The starting design was a 125-residue nanobody set against a largely helical surface of an Hpt domain-containing protein from Aureimonas ureilytica.

Target sequence: MKMSSCSQDLPVFDRTILLTNCGGDETLVGEIEGLLLAQLSVARRSLREVAPDERMGIAHALKGTARSCGALRLGDLAARLEGEPEAEENVASVTEAILSLEETLRADLACVTGAG

Starting nanobody: QVQLVESGGGSVQAGGSLRLSCAASGKNLDFYAFGWFRQAPGKEREGVAALIAVFGETYYADSVKGRFTVSLDNAKNTVYLQMNSLKPEDTALYYCAAARIRKRGVLDPGEVDYWGQGTQVTVSA

The two are predicted to dock like this:
Amino acid sequence: MKMSSCSQDLPVFDRTILLTNCGGDETLVGEIEGLLLAQLSVARRSLREVAPDERMGIAHALKGTARSCGALRLGDLAARLEGEPEAEENVASVTEAILSLEETLRADLACVTGAG
Amino acid sequence: QVQLVESGGGSVQAGGSLRLSCAASGKNLDFYAFGWFRQAPGKEREGVAALIAVFGETYYADSVKGRFTVSLDNAKNTVYLQMNSLKPEDTALYYCAAARIRKRGVLDPGEVDYWGQGTQVTVSA
Repeated sequence: MKMSSCSQDLPVFDRTILLTNCGGDETLVGEIEGLLLAQLSVARRSLREVAPDERMGIAHALKGTARSCGALRLGDLAARLEGEPEAEENVASVTEAILSLEETLRADLACVTGAG
Repeated sequence: QVQLVESGGGSVQAGGSLRLSCAASGKNLDFYAFGWFRQAPGKEREGVAALIAVFGETYYADSVKGRFTVSLDNAKNTVYLQMNSLKPEDTALYYCAAARIRKRGVLDPGEVDYWGQGTQVTVSA
């Protein structure tokens, strides 16, 4: 049994990772968050419609992008989907992680843009 | 810093194909847009295609859409420009370019942070 608040859970979004990869540039962080939101929307829709072979490619791309941007939970789940693309529970887990990440990113962007 | 080395230029007849390569090296390459520019004699350098590395999103000038494809090989850190259905007006010196991501779309010359040395493409009628 795994508790949802357990310390082994990866974060939905570690903003520090994204900020570090952006060289501390808050404006670039916002631009990357916007681009990520657009990509997540496309990936979420595609995963519902494609065969397992195509899932691997989507999962591979999500894994790399998510980890680079600080979305460690999505990165881990995408790695699992890449490894077992026919498992419907992996598709469901990735879809839920995308939705959680989208929600978190929108909140962060609203904070950044509302301040400006 | 980012360093860019182009290769693959040459001469072809109209209707032919060429593939340009741009080997990139440096840190933090995921957060760069890579692009191809071209400059014909007597003309200004113009953006041809761009790719945002972290997302793999691609953008093209209207004059090359459907004929050119930009892509990235992450294992080799190499950006490619596949040029099909070449026309004499595609004759130019082609430059690889890199810029920190600031917006989406084909890059303007003033947005470029790093340039390659250029490779010649000549398309004869």

Numbering is sequential along each chain, without an antibody scheme. All structures and binding outcomes here were computed, and none was measured.

All three binding loops reached the target. In CDR1, Phe31 lay among mostly nonpolar target side chains, and Asp30 hydrogen-bonded to target Ser68. Val54 and Phe55 of CDR2 met target Thr65, while Arg100, Ile101 and Arg104 of CDR3 contacted target residues between Cys22 and Leu35.

## Arginine 104 to phenylalanine

The first candidate replaced Arg104, which rested against target Leu35. The predicted interaction was essentially undisturbed, and the starting design remained the running best. Phenylalanine met the same leucine, suggesting that this contact did not need a charge.

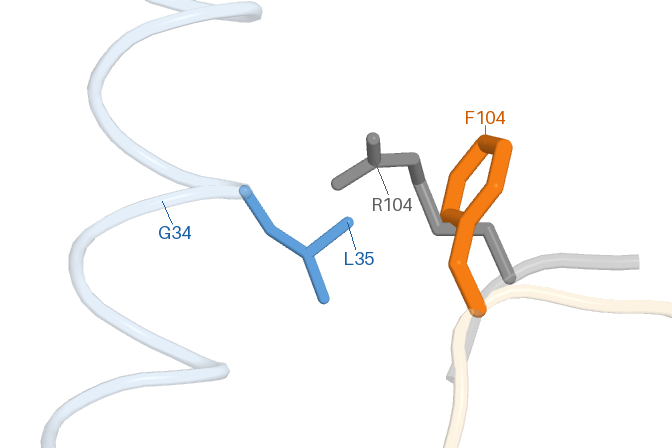
Arginine 104 (gray) to phenylalanine (orange), with target Gly34 and Leu35 (blue). Throughout, dashed lines are the polar contacts of just the one model drawn; the description keeps to bonds found in a majority of the models.

## Valine 54 to phenylalanine

Val54 touched target Thr65 and hydrogen-bonded to it through the backbone. With phenylalanine there, predicted affinity fell. No reliable binding arrangement emerged, perhaps because the ring needed more room than the site offered.

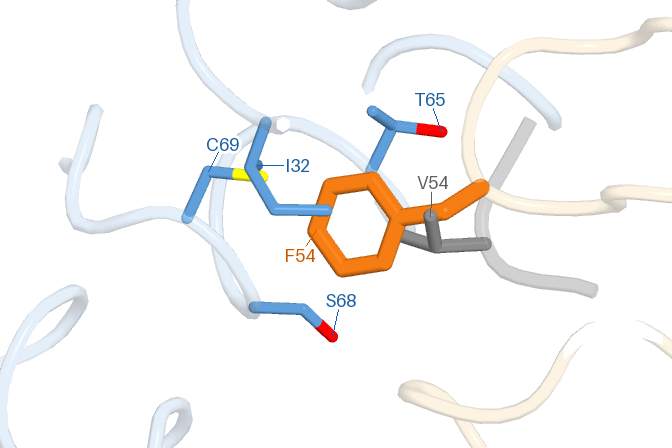
Valine 54 to phenylalanine, overlaid on the earlier pose, with target Ile32, Thr65, Ser68 and Cys69.

## Valine 54 to glutamine

In the variant with glutamine at this same contact with target Thr65, modelled recognition was poorer. Its placement was also uncertain. Both replacements were longer than valine, so the site probably preferred a compact residue.

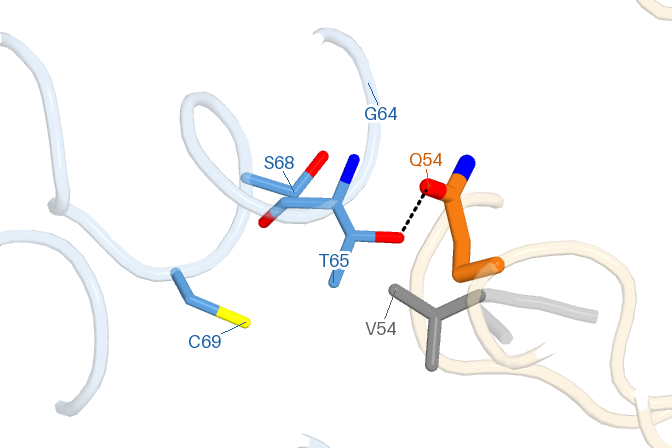
Valine 54 to glutamine, with target Gly64, Thr65, Ser68 and Cys69.

## Phenylalanine 55 to tryptophan

Phe55 lay against target Ile32, Leu35, Leu36, Gln39 and Thr65, with a backbone hydrogen bond to Gln39. Substituting tryptophan undermined the predicted interaction. The complex could not be modelled with confidence, and the larger ring may have overfilled this hydrophobic patch.

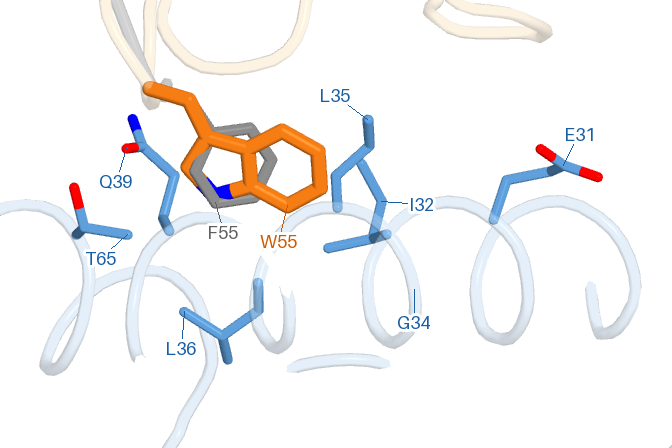
Phenylalanine 55 to tryptophan, overlaid on the earlier pose, with target residues including Ile32, Leu35, Leu36 and Thr65.

## Arginine 100 to aspartate

Arg100 hydrogen-bonded to the backbone of target Cys22. With aspartate in its place, computed affinity dropped. No dependable pose remained. A short acidic side chain could presumably not supply that bond, and might be repelled by target Asp25.

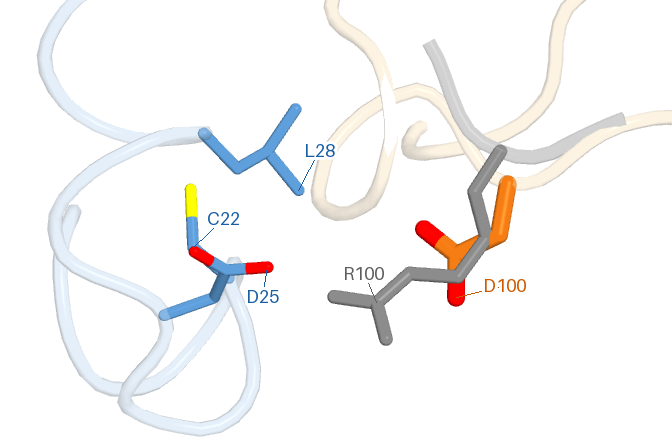
Arginine 100 to aspartate, overlaid on the earlier pose, with target Cys22, Asp25 and Leu28.

## Isoleucine 101 to proline

Ile101 contacted target Leu28 and Ile32. In the proline variant, predicted recognition was better, and it became the running best.

Proline touched target Leu28 and Leu35. The binder's Arg100 gained a salt bridge to target Glu31 and contact with Thr27, and Arg104 hydrogen-bonded to the backbone of target Leu35. Asp30 lost its bond to target Ser68, and Phe55 left target Ile32. Because proline restricts the backbone, it may have held CDR3 in a shape that presented both arginines well.

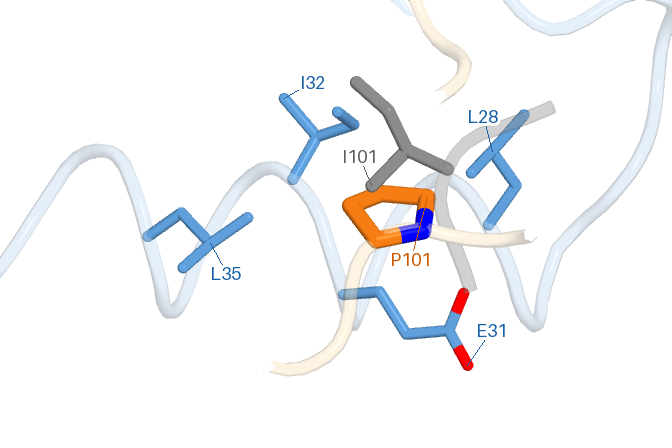
Isoleucine 101 to proline, with target Leu28, Glu31, Ile32 and Leu35.

## Glutamate 57 to serine

Glu57, in CDR2, made no lasting contact with the target. Changing it to serine left the modelled interaction about as strong, and the running best stood. Serine also stayed clear of the target. Phe55 regained target Ile32 while Arg104 lost its hydrogen bond, changes that may have offset each other.

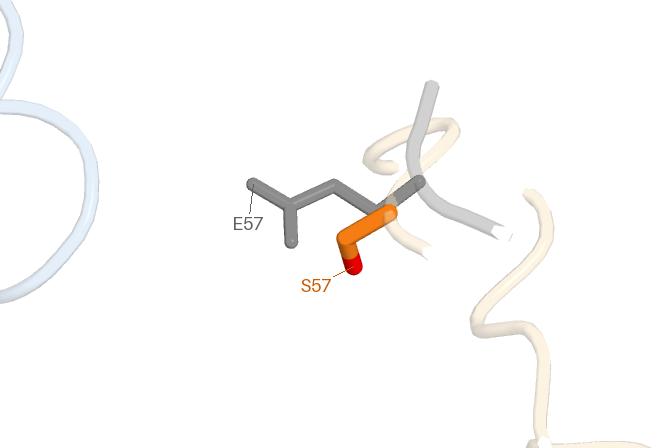
Glutamate 57 to serine, with no target residue near enough to draw.

## Phenylalanine 31 to leucine

Phe31 sat among target Leu18, Asn21, Cys22, Ile32, Ser68 and Cys69. With leucine, predicted affinity declined. The binder had no well-defined placement, suggesting that a smaller aliphatic group could not span this pocket as the ring had.

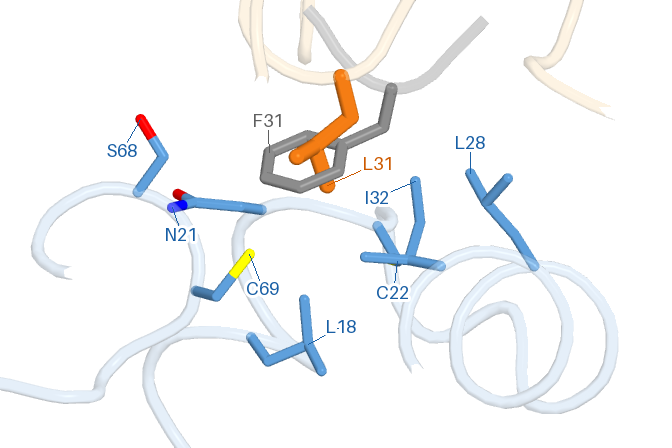
Phenylalanine 31 to leucine, with target Leu18, Asn21, Cys22, Leu28, Ile32, Ser68 and Cys69.

## Phenylalanine 31 to tryptophan and arginine 100 to asparagine

This candidate altered both that pocket residue and Arg100, which now formed salt bridges with target Asp25 and Glu31 and touched Thr27 and Leu28. Modelled recognition was far poorer. No credible pose was found. Crowding by tryptophan and loss of the positive charge were both plausible causes, and could not be separated.

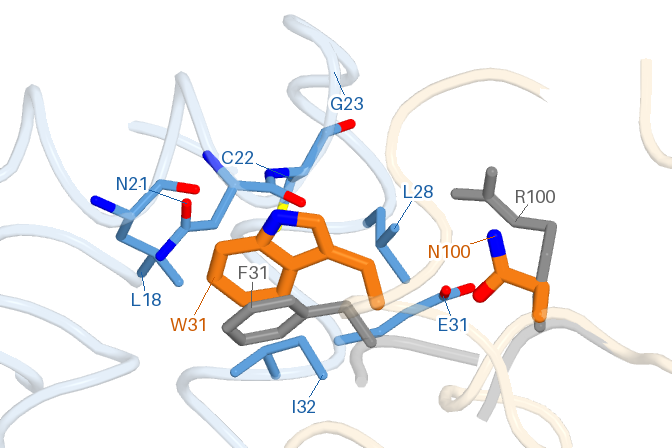
Phenylalanine 31 to tryptophan and arginine 100 to asparagine, overlaid on the earlier pose, with target residues including Leu18, Cys22, Leu28 and Glu31.

## Alanine 33 to serine

Ala33, in CDR1, had no persistent target contact. Substituting serine reinforced the predicted interaction, and the change joined Pro101 in the running best.

Serine did not engage the target either, but the binder's Phe31, Phe55 and Pro101 picked up target Leu28, Ile32 and Glu31, respectively. Arg100 lost target Thr27, and Arg104 its hydrogen bond. The benefit was presumably indirect, through the seating of the loops.

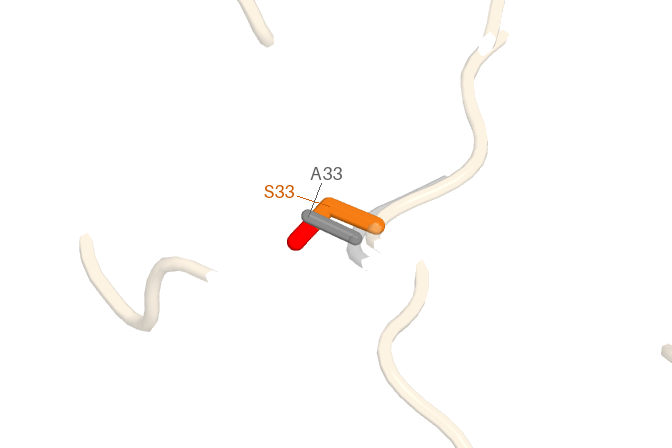
Alanine 33 to serine, with no target residue in drawing range.

## Valine 106 to leucine

Val106, in CDR3, likewise lacked a regular partner on the target. With leucine, computed affinity rose, and this candidate became the running best.

Leucine stayed off the interface. Arg100 recovered target Thr27 and Arg104 its bond to the Leu35 backbone, while Pro101 and Lys103 lost target Glu31 and Leu35, respectively. These exchanges did not clearly explain the gain.

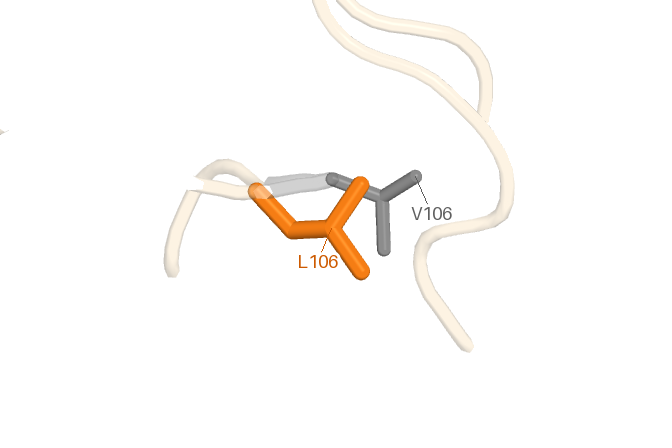
Valine 106 to leucine, with no target residue close enough to show.

## Phenylalanine 55 to leucine

Phe55 now covered target Ile32, Leu35, Leu36 and Thr65. In the leucine variant, predicted recognition was poorer. Of these partners leucine kept only Leu35, although it added contact and a backbone hydrogen bond with target Gln39. The binder's Val54 reached target Ile32, and Arg104 lost its hydrogen bond. Leucine apparently covered too little of the patch.

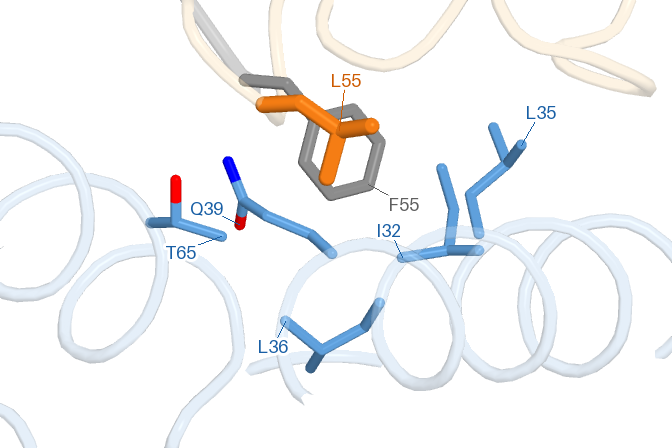
Phenylalanine 55 to leucine, with target Ile32, Leu35, Leu36, Gln39 and Thr65.

## Phenylalanine 31 to leucine, revisited

In the current running best, Phe31 touched target Leu18, Asn21, Cys22, Leu28, Ile32 and Ser68. Leucine severely undermined the modelled interaction. The pose was again unresolved, so the intervening substitutions did not seem to have eased dependence on the ring.

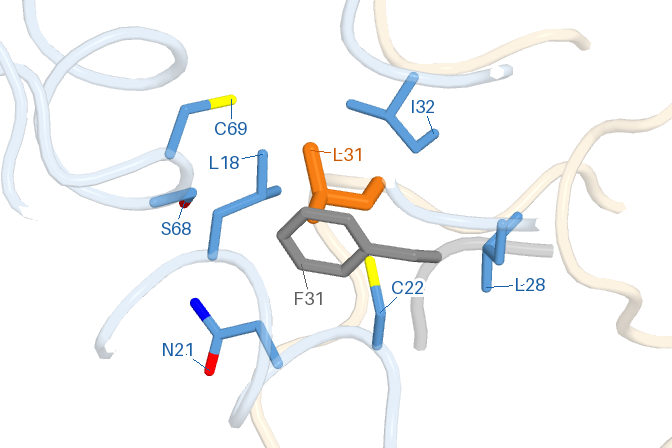
Phenylalanine 31 to leucine, with target Leu18, Asn21, Cys22, Leu28, Ile32, Ser68 and Cys69.

## Proline 101 to histidine and arginine 104 to asparagine

Pro101 rested on target Leu28, Ile32 and Leu35, and Arg104 bonded to the Leu35 backbone. With histidine and asparagine in their places, predicted affinity fell steeply. The binder could not be placed reliably. Both new side chains were polar and faced a nonpolar surface, but neither could be blamed individually.

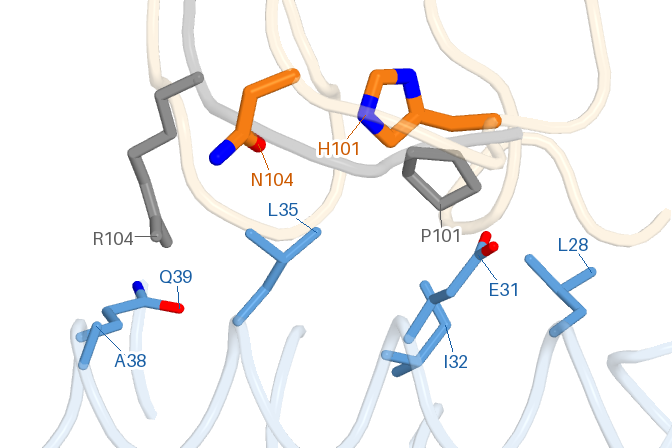
Proline 101 to histidine and arginine 104 to asparagine, with target Leu28, Glu31, Ile32, Leu35, Ala38 and Gln39.

## Proline 101 to valine and valine 112 to alanine

This candidate changed the same proline together with Val112, which had no consistent target contact. Computed recognition was poorer.

Val101 retained only target Ile32, and Ala112 remained off the interface. The binder's Tyr32, Phe55 and Arg100 lost target Leu28, Ile32 and Thr27, respectively, while Phe31 gained target Cys69. This fitted a role for proline in shaping the loop, though alanine could also have contributed.

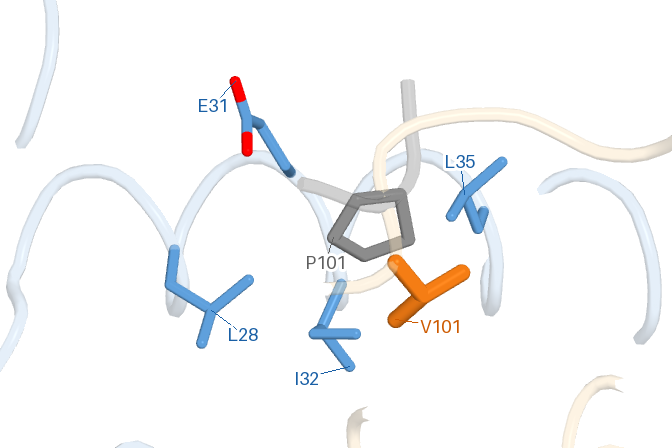
Proline 101 to valine, with target Leu28, Glu31, Ile32 and Leu35.

## Valine 54 to phenylalanine, revisited

By now Val54 made only its backbone hydrogen bond to target Thr65. Phenylalanine greatly weakened the predicted interaction. Once more no trustworthy pose appeared, suggesting that space was limited even where valine's side chain made little contact.

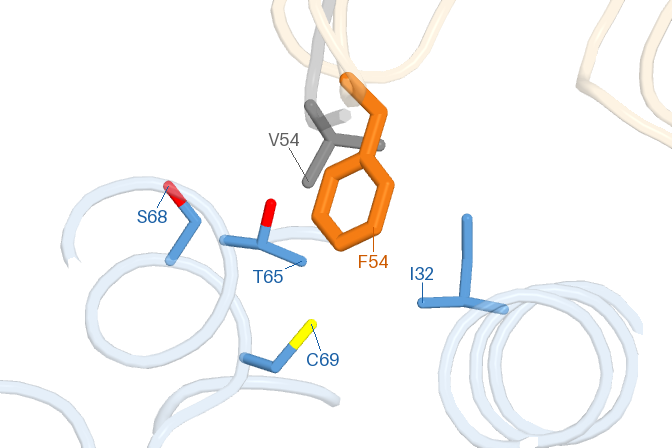
Valine 54 to phenylalanine, with target Ile32, Thr65, Ser68 and Cys69.

## Phenylalanine 55 to isoleucine

Isoleucine replaced the ring lying on target Ile32, Leu35, Leu36 and Thr65. Modelled affinity fell. Like leucine, it touched only target Leu35 and Gln39, with a backbone bond to the latter, and Arg104 lost its hydrogen bond. Hydrophobicity alone seemed insufficient without phenylalanine's size and flat shape.

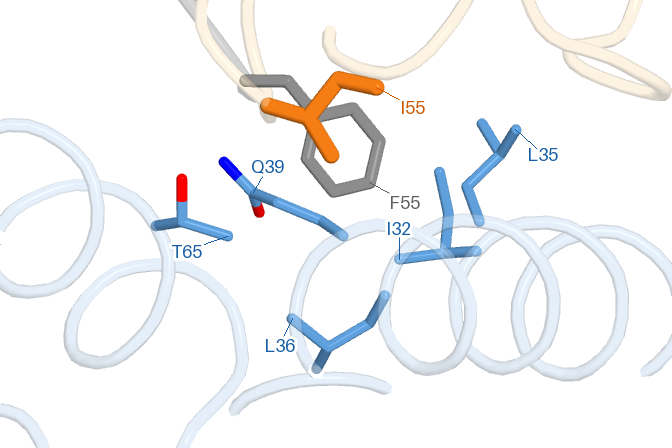
Phenylalanine 55 to isoleucine, with target Ile32, Leu35, Leu36, Gln39 and Thr65.

## Arginine 104 to phenylalanine and aspartate 108 to glutamine

Arg104 bonded to the backbone of target Leu35, whereas Asp108 had no stable target contact. In the doubly substituted variant, predicted recognition was better, and it became the running best.

Phe104 lay against target Leu35, which Pro101 no longer touched, and Gln108 stayed away from the target. Phe55 regained its contact and backbone bond with target Gln39. Phe104 alone had made little difference in the starting design, so the gain could have reflected the altered loop, Gln108 or the combination.

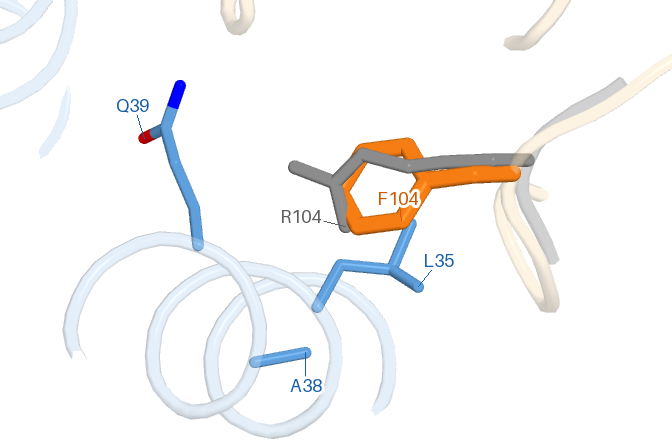
Arginine 104 to phenylalanine, with target Leu35, Ala38 and Gln39.

## The resulting design and the target's preferences

The best design overall carried Ser33, Pro101, Phe104, Leu106 and Gln108. It was predicted to bind far better than the start, with a confidently modelled interface.

Its sequence: QVQLVESGGGSVQAGGSLRLSCAASGKNLDFYSFGWFRQAPGKEREGVAALIAVFGETYYADSVKGRFTVSLDNAKNTVYLQMNSLKPEDTALYYCAAARPRKFGLLQPGEVDYWGQGTQVTVSA

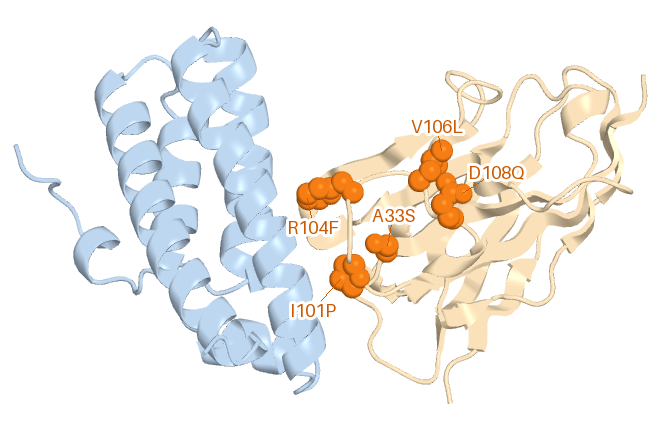
The whole final complex, with the target pale blue, the binder pale orange and side chains differing from the start as orange spheres.

The predictions favored phenylalanine at binder positions 31 and 55, the first in the pocket around target Leu18, Cys22 and Ile32, the second across target Ile32, Leu35, Leu36, Gln39 and Thr65. They also favored compact valine at 54, bonded through the backbone to target Thr65, and proline at 101, over target Leu28 and Ile32. Positive charge suited the acidic edge, where Arg100 paired with target Asp25 and Glu31, and the untested Arg102 with Glu31. Position 104 accepted arginine or phenylalanine beside target Leu35. Ser33 and Leu106 appeared to help indirectly.

The predictions argued against smaller aliphatic residues at 31 or 55, tryptophan at 55, longer side chains at 54 and an acid at 100. Tryptophan at 31, asparagine at 100 or 104, and histidine or valine at 101 were disfavored less certainly, having been tried only in pairs.